Client: A tryptophan on one of the target's strands stands out at this site. The target is a VapC family toxin from a type II toxin-antitoxin system of a Dehalococcoidia bacterium, possibly just one domain of it.

Target sequence: MQPLKPWCVLDASTAVAWLSDVGDIGIWARRQLVARFPAAPDLVLYETSNALRSLALRDVVTWEQARAMQRELVGAQIATFPFPALATRTWELAPNLTTYDASYVALAELLEAPLITLDQRLARAPGVRCEIVAYAEGV

Starting minibinder, 91 residues: DDDLRRVVESMLPQLEKRLSPEQLEIFRKEMKEVIKKYPGKSASELFLAAHEVLQKLQKKKIFTRDQANYAIALFVLVVLELRRERAERNQ

Predicted starting complex, target first:
Amino acid sequence: MQPLKPWCVLDASTAVAWLSDVGDIGIWARRQLVARFPAAPDLVLYETSNALRSLALRDVVTWEQARAMQRELVGAQIATFPFPALATRTWELAPNLTTYDASYVALAELLEAPLITLDQRLARAPGVRCEIVAYAEGV
Amino acid sequence: DDDLRRVVESMLPQLEKRLSPEQLEIFRKEMKEVIKKYPGKSASELFLAAHEVLQKLQKKKIFTRDQANYAIALFVLVVLELRRERAERNQ
């Protein structure tokens, strides 16, 4: 009898850190993903790709580096889930969360899995019914 | 609400278009074995076990990555819909 690694949900902030951050945030993000099997709404692919594009536009990374990271994202074993399965719960959260944030929360609630995020405001959002694992330790 | 049922009803016919008859038979057999091996387990444990099986089929090139991803998402949603239906009957 062997324990199975639990599922987690990651948002685009964690995905960007996992792919691009060489400091403490990136180390933290990669450790979360080693410890758990990742899931996300398929939105994660668009949102993360757009964030990688922004890094290249701001010269934080080269375009070649951003393209390599985008290929790594697509090739990763993130299980993606369709928005229509999340739609009602996402809308219930709309008074307090953007649709993007709400979709990650809705999936985490649906899977009974923690949401791994850099956004500590999600941990304080009213009505969230999943565990939030947020990167908290700045300084 | 019936979000899960609507999504499952939309995805099931597409699974038969995405998988060959041989792949579909493999999927059905493997998912039955996951359920049989893990009776009374949490949904999370069932999902993880199914994910591991589909990753192996992908590594063996029996399923493409897109086929495996579709299959795991469908399996998860079917399990969750069945749990939701059971919970409603017990209310």

Consultant: That is the target's W7, which the binder's third helix meets along with F37. The fourth helix runs past the target's T80, F81, P82 and L110, and the first reaches P84, A85 and T88. All structures here are computed, and every outcome is inferred from them rather than measured.

Client: What happens with L48A and N69S in the binder?

Consultant: Predicted binding is improved, and this mutant becomes the working design. In the third helix, L48 touches the target's L4, K5 and F37, while alanine keeps only L4. In the fourth, serine gives up the hydrogen bonds N69 makes to target T80. Smaller side chains may let the helices settle closer, but neither mutation can be credited alone.

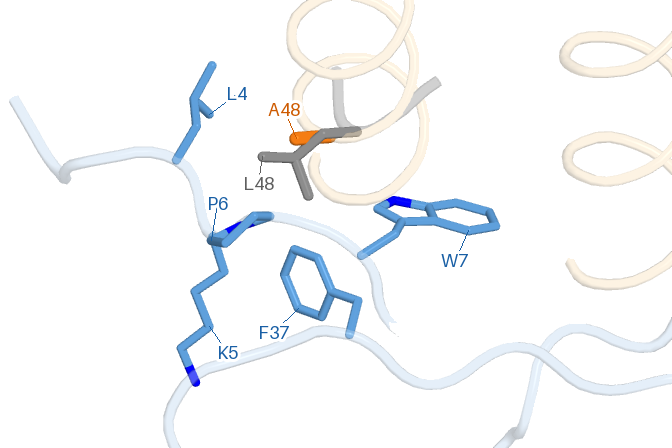
L48A beside target L4, K5, P6, W7 and F37, with the old side chain gray, the new one orange and target residues blue. The close-ups each come from a single predicted structure, whose polar contacts are dashed; a bond that most other predictions lack is treated as absent in the text.

Client: And H51W with L80K on top of that?

Consultant: Predicted affinity increases, so both are carried forward. Tryptophan keeps the histidine's contacts with target W7 and F37 and extends to A79. Lysine trades a hydrophobic contact with target L110 for a salt bridge to E112. The pose also shifts, and binder D3 loses its hydrogen bonds to target T88. The broader ring and the charge pair are both plausible contributors.

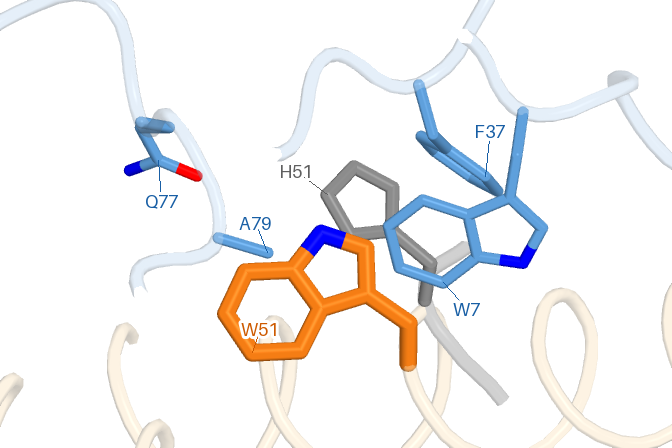
H51W with target W7, F37, Q77 and A79.

Client: What about R65V, in the fourth helix?

Consultant: It is predicted to be tolerated, with no gain, so R65 stays. Arginine hydrogen-bonds to the target backbone at V74 and I78, whereas valine makes no lasting contact. Those bonds apparently add little.

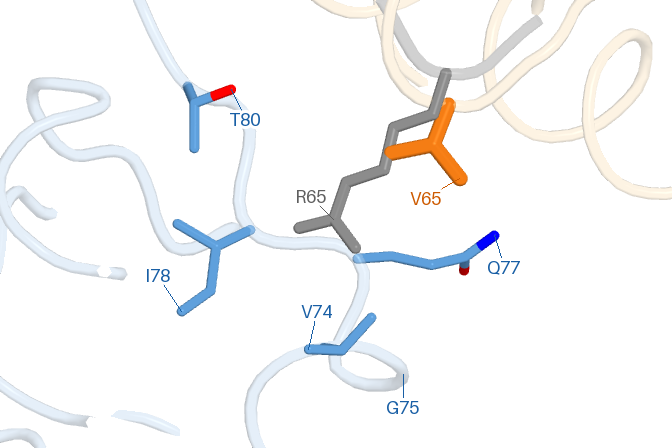
R65V with target V74, G75, Q77, I78 and T80.

Client: How does Y70K fare?

Consultant: It scores below the working design and is dropped. The tyrosine, also in the fourth helix, rests against target P82, and lysine loses that contact. Aromatic rings pair well with proline, which a flexible, charged chain probably cannot imitate.

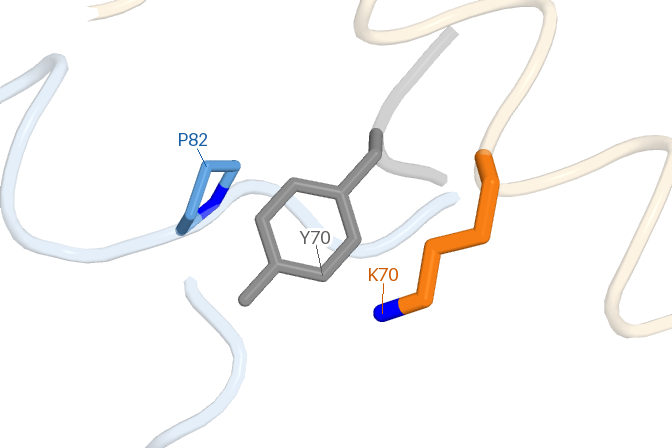
Y70K with target P82.

Client: What do L24M and K61G do together?

Consultant: Predicted binding is unchanged, and neither is kept. Binder position 24 is in the second helix and 61 is in a loop, and neither engages the target consistently before or after.

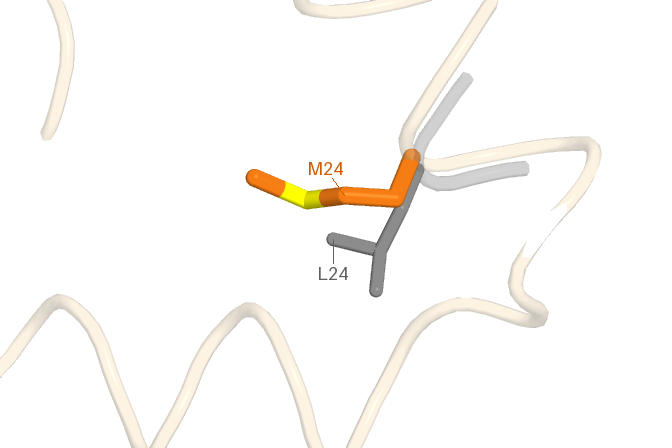
L24M, with no target residue close enough to be drawn.

Client: And I72L?

Consultant: This mutation is predicted to be advantageous and joins the working design. From the fourth helix, isoleucine touches target F81, while leucine touches both F81 and W7. Leucine branches farther from the backbone, which seems to help it span the two rings. That apparently outweighs losing a hydrogen bond that binder S69 has by now formed with target T80.

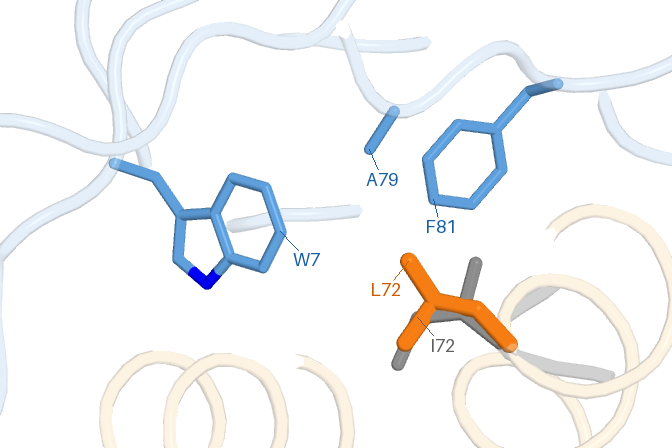
I72L with target W7, A79 and F81.

Client: One helical turn along, what about V76F?

Consultant: Predicted affinity decreases sharply, so valine stays. It fits against target F81, L110 and L111. Phenylalanine keeps the leucines but loses F81, and binder contacts with target L4, F37 and T88 disappear too. The ring is probably too bulky here and displaces the binder.

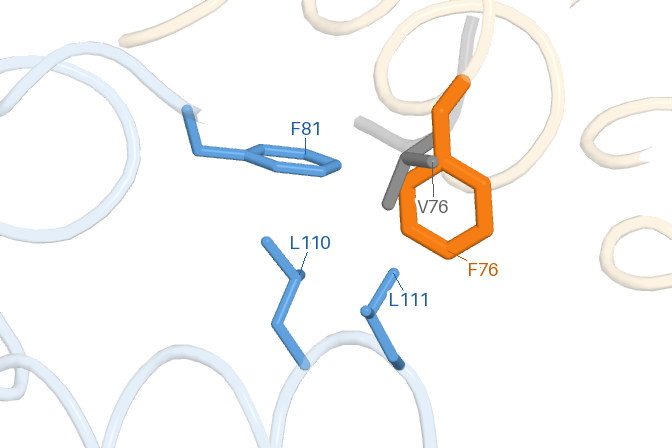
V76F with target F81, L110 and L111.

Client: What does L72A do?

Consultant: It scores far below the working design and is discarded. Alanine reaches neither W7 nor F81 on the target. With no other contact change noted, this suggests that the leucine's hydrophobic bulk between those rings is central to the interface.

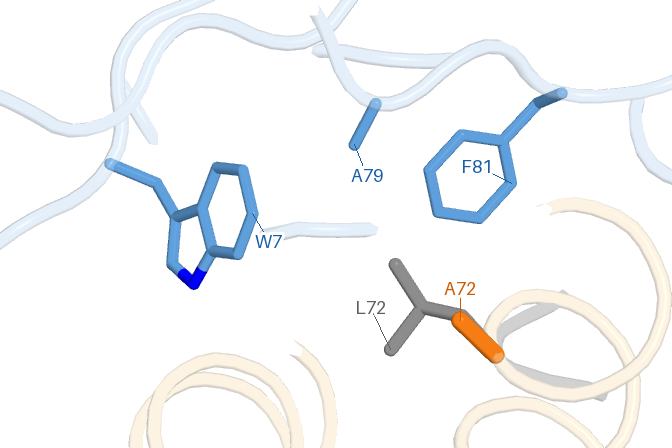
L72A with target W7, A79 and F81.

Client: And Y38M, in a binder loop?

Consultant: Predicted binding is about the same, and tyrosine stays. Methionine gives up the ring's contact with target L4, so that contact looks dispensable.

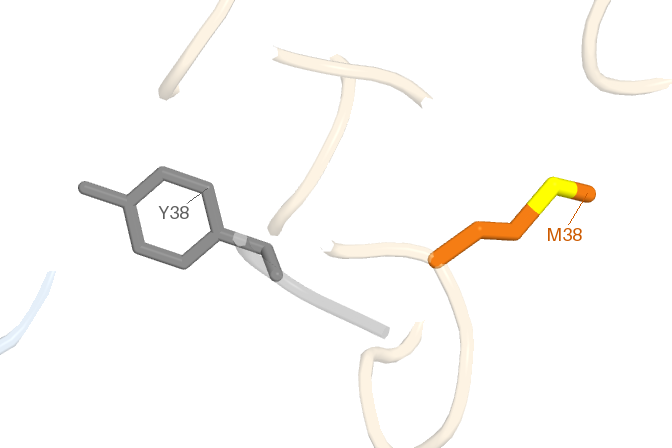
Y38M, with the old binder laid onto the new pose and no target residue near enough to draw.

Client: What if Y38P is combined with K80R?

Consultant: The pair is predicted to be tolerated but is not adopted. Proline also lets go of target L4. Arginine preserves the lysine's L110 contact and E112 salt bridge, adding hydrogen bonds to the target backbone at E109 and L110. Either positive residue seems to suit position 80, though the two mutations could offset each other.

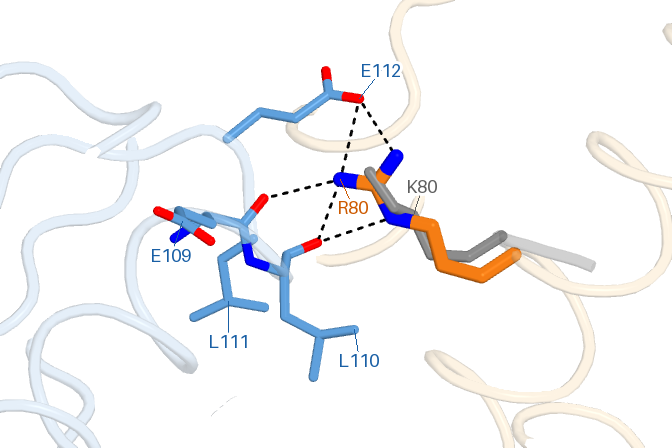
K80R with target E109, L110, L111 and E112.

Client: How about F47A, in the third helix?

Consultant: Predicted binding is improved, and this mutant is the new working design. Phenylalanine touches target W7 and L111, and alanine retains only W7. Meanwhile binder S69 regains its hydrogen bond to target T80. The large ring may crowd this spot, so that removing it lets the rest fit better.

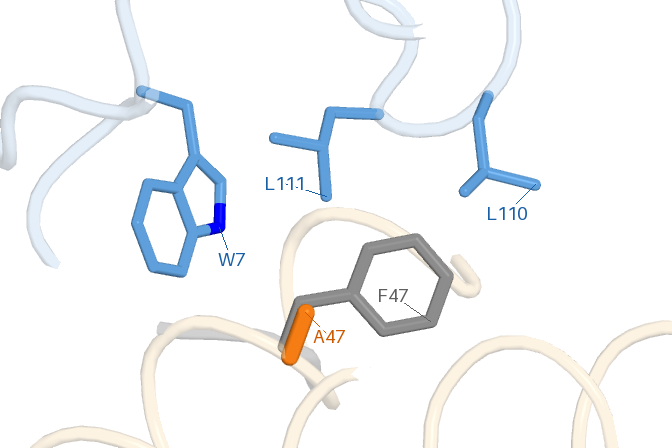
F47A with target W7, L110 and L111.

Client: And S44F with W51M, in the same helix?

Consultant: Together they are predicted to be severely damaging, and both are dropped. Phenylalanine keeps the backbone hydrogen bond to target W7 and touches P6 and W7, but forfeits the serine's bond to the L111 backbone and its contact with E112. Methionine holds target W7 and A79 but loses F37. Either the missing hydroxyl or the missing ring could be responsible.

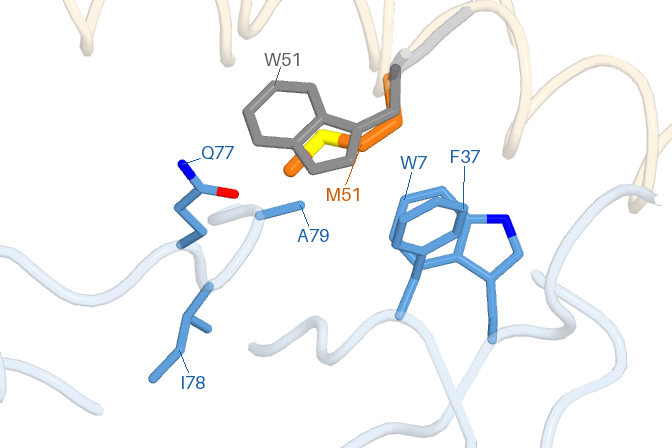
W51M with target W7, F37, Q77, I78 and A79.

Client: Back in the loop, what does Y38W give?

Consultant: Predicted affinity decreases, so it is not kept. Tryptophan loses the tyrosine's contacts with target M1 and L4, but that is a poor explanation, since methionine and proline also leave L4. The binder's first helix loses contacts with target P84, A85 and T88 as well, so the bulky ring may disturb the wider fit.

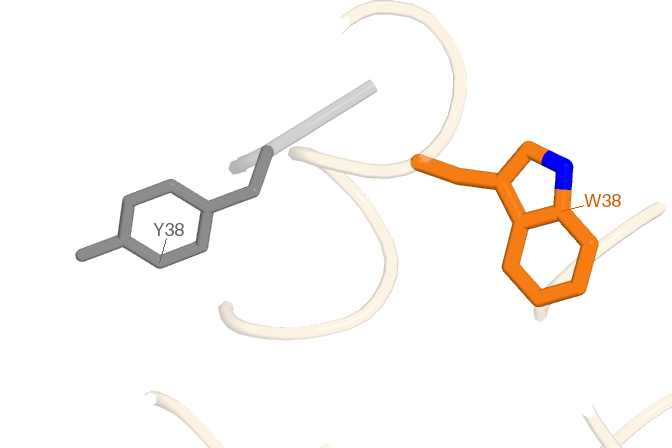
Y38W, with the old binder laid onto the new pose and no target residue within drawing range.

Client: What about S44D with A49G?

Consultant: This mutant scores far below the working design and is set aside. It has no reliable predicted placement on the target, so its contacts cannot be read. Aspartate would put a negative charge near target E112, where serine bonds to the L111 backbone. Glycine would remove the alanine's contact with target L4 and could loosen the third helix. Both explanations are tentative.

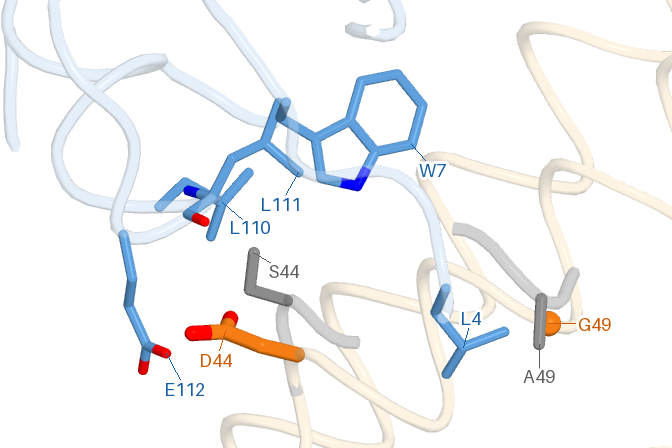
S44D and A49G laid onto the earlier design's pose, with target L4, W7, L110, L111 and E112.

Client: And D3H, in the first helix?

Consultant: Predicted binding is unchanged, and aspartate remains. Both side chains lie against target T88, which suggests that this position has little need of its charge.

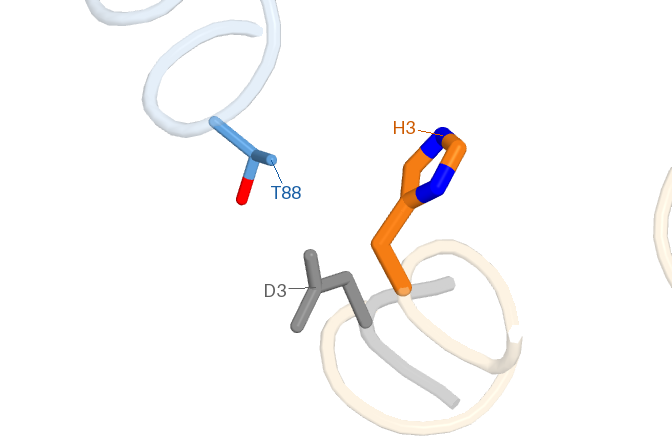
D3H with target T88.

Client: How does the binder's V7D fare?

Consultant: It is predicted to be advantageous and is carried forward. Valine only grazes target P84, A85 and T88, whereas aspartate hydrogen-bonds to both the side chain and the backbone of T88. A carboxylate accepts bonds well from hydroxyl and amide groups, which probably explains the gain. Binder M11 also picks up target P82, though binder V76 loses target F81.

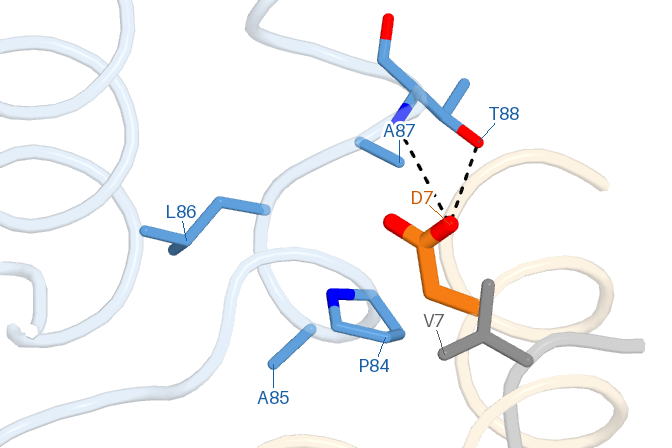
V7D with target P84, A85, L86, A87 and T88.

Client: What happens with E45I and V76T?

Consultant: The mutant scores level with the working design, which stays as it is. Position 45, in the third helix, only brushes target L4 with either side chain. Threonine at 76 keeps target L110 but loses L111. It is close to valine in size and shape, which may be why it is accommodated where phenylalanine is not.

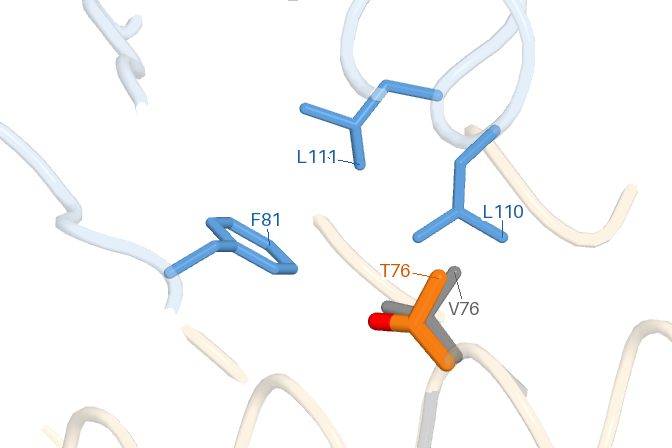
V76T with target F81, L110 and L111.

Client: And A47W?

Consultant: Predicted binding is reduced, so alanine stays. Tryptophan keeps target W7, touches L111 and hydrogen-bonds to its backbone. But binder S44 loses its own bond to that backbone, and A49 loses target L4. As with phenylalanine here, a large ring seems to gain contacts at the expense of the surrounding fit.

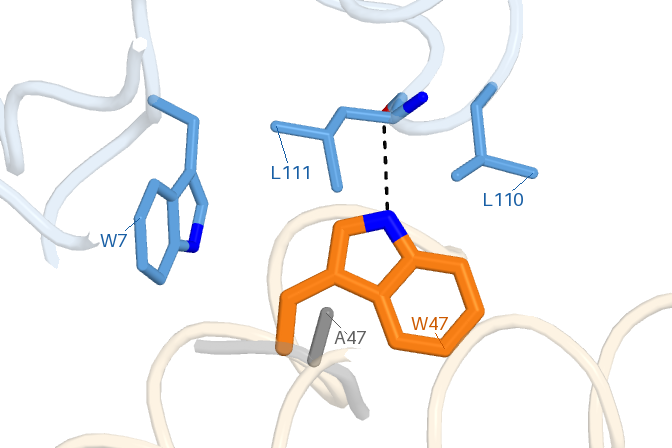
A47W with target W7, L110 and L111.

Client: Which design comes out best overall?

Consultant: The one carrying V7D, F47A, L48A, H51W, N69S, I72L and L80K. Its predicted binding is far better than the start's, and its interface is modelled with confidence.

Final sequence: DDDLRRDVESMLPQLEKRLSPEQLEIFRKEMKEVIKKYPGKSASELAAAAWEVLQKLQKKKIFTRDQASYALALFVLVVKELRRERAERNQ

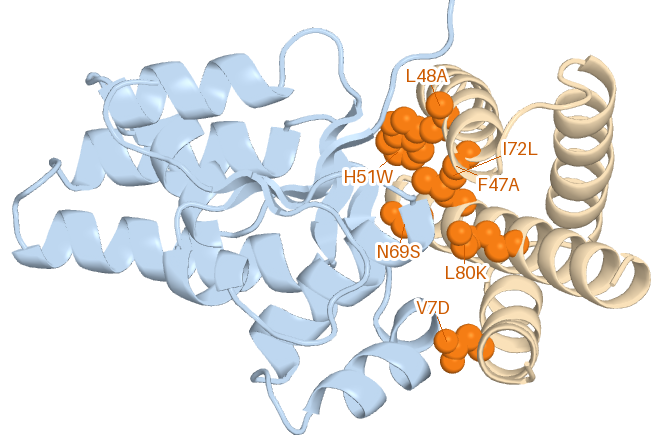
The final complex, with the target pale blue, the binder pale orange and side chains that differ from the start as orange spheres.

Client: So what does this target want from a binder?

Consultant: The predictions favor a close hydrophobic fit around the target's W7, F37 and F81. The clearest preferences on the binder are leucine at 72 spanning W7 and F81, alanine at 47 beside W7, tyrosine at 70 against P82, and a compact residue at 76 against L110 and L111. Aspartate at 7 is favored for hydrogen bonds to target T88.

Support is less direct for tryptophan at 51, small residues at 48 and 69, a positive charge at 80 facing target E112, and serine at 44 bonding to the target's L111 backbone, because these change only in pairs. Binder positions 3 and 65 look more forgiving.

The predictions argue against large rings at binder positions 47 and 76, tryptophan at 38, lysine at 70 and alanine at 72, and more tentatively against replacing S44. Around the target's W7, they favor side chains sized to the available space over those that simply touch more.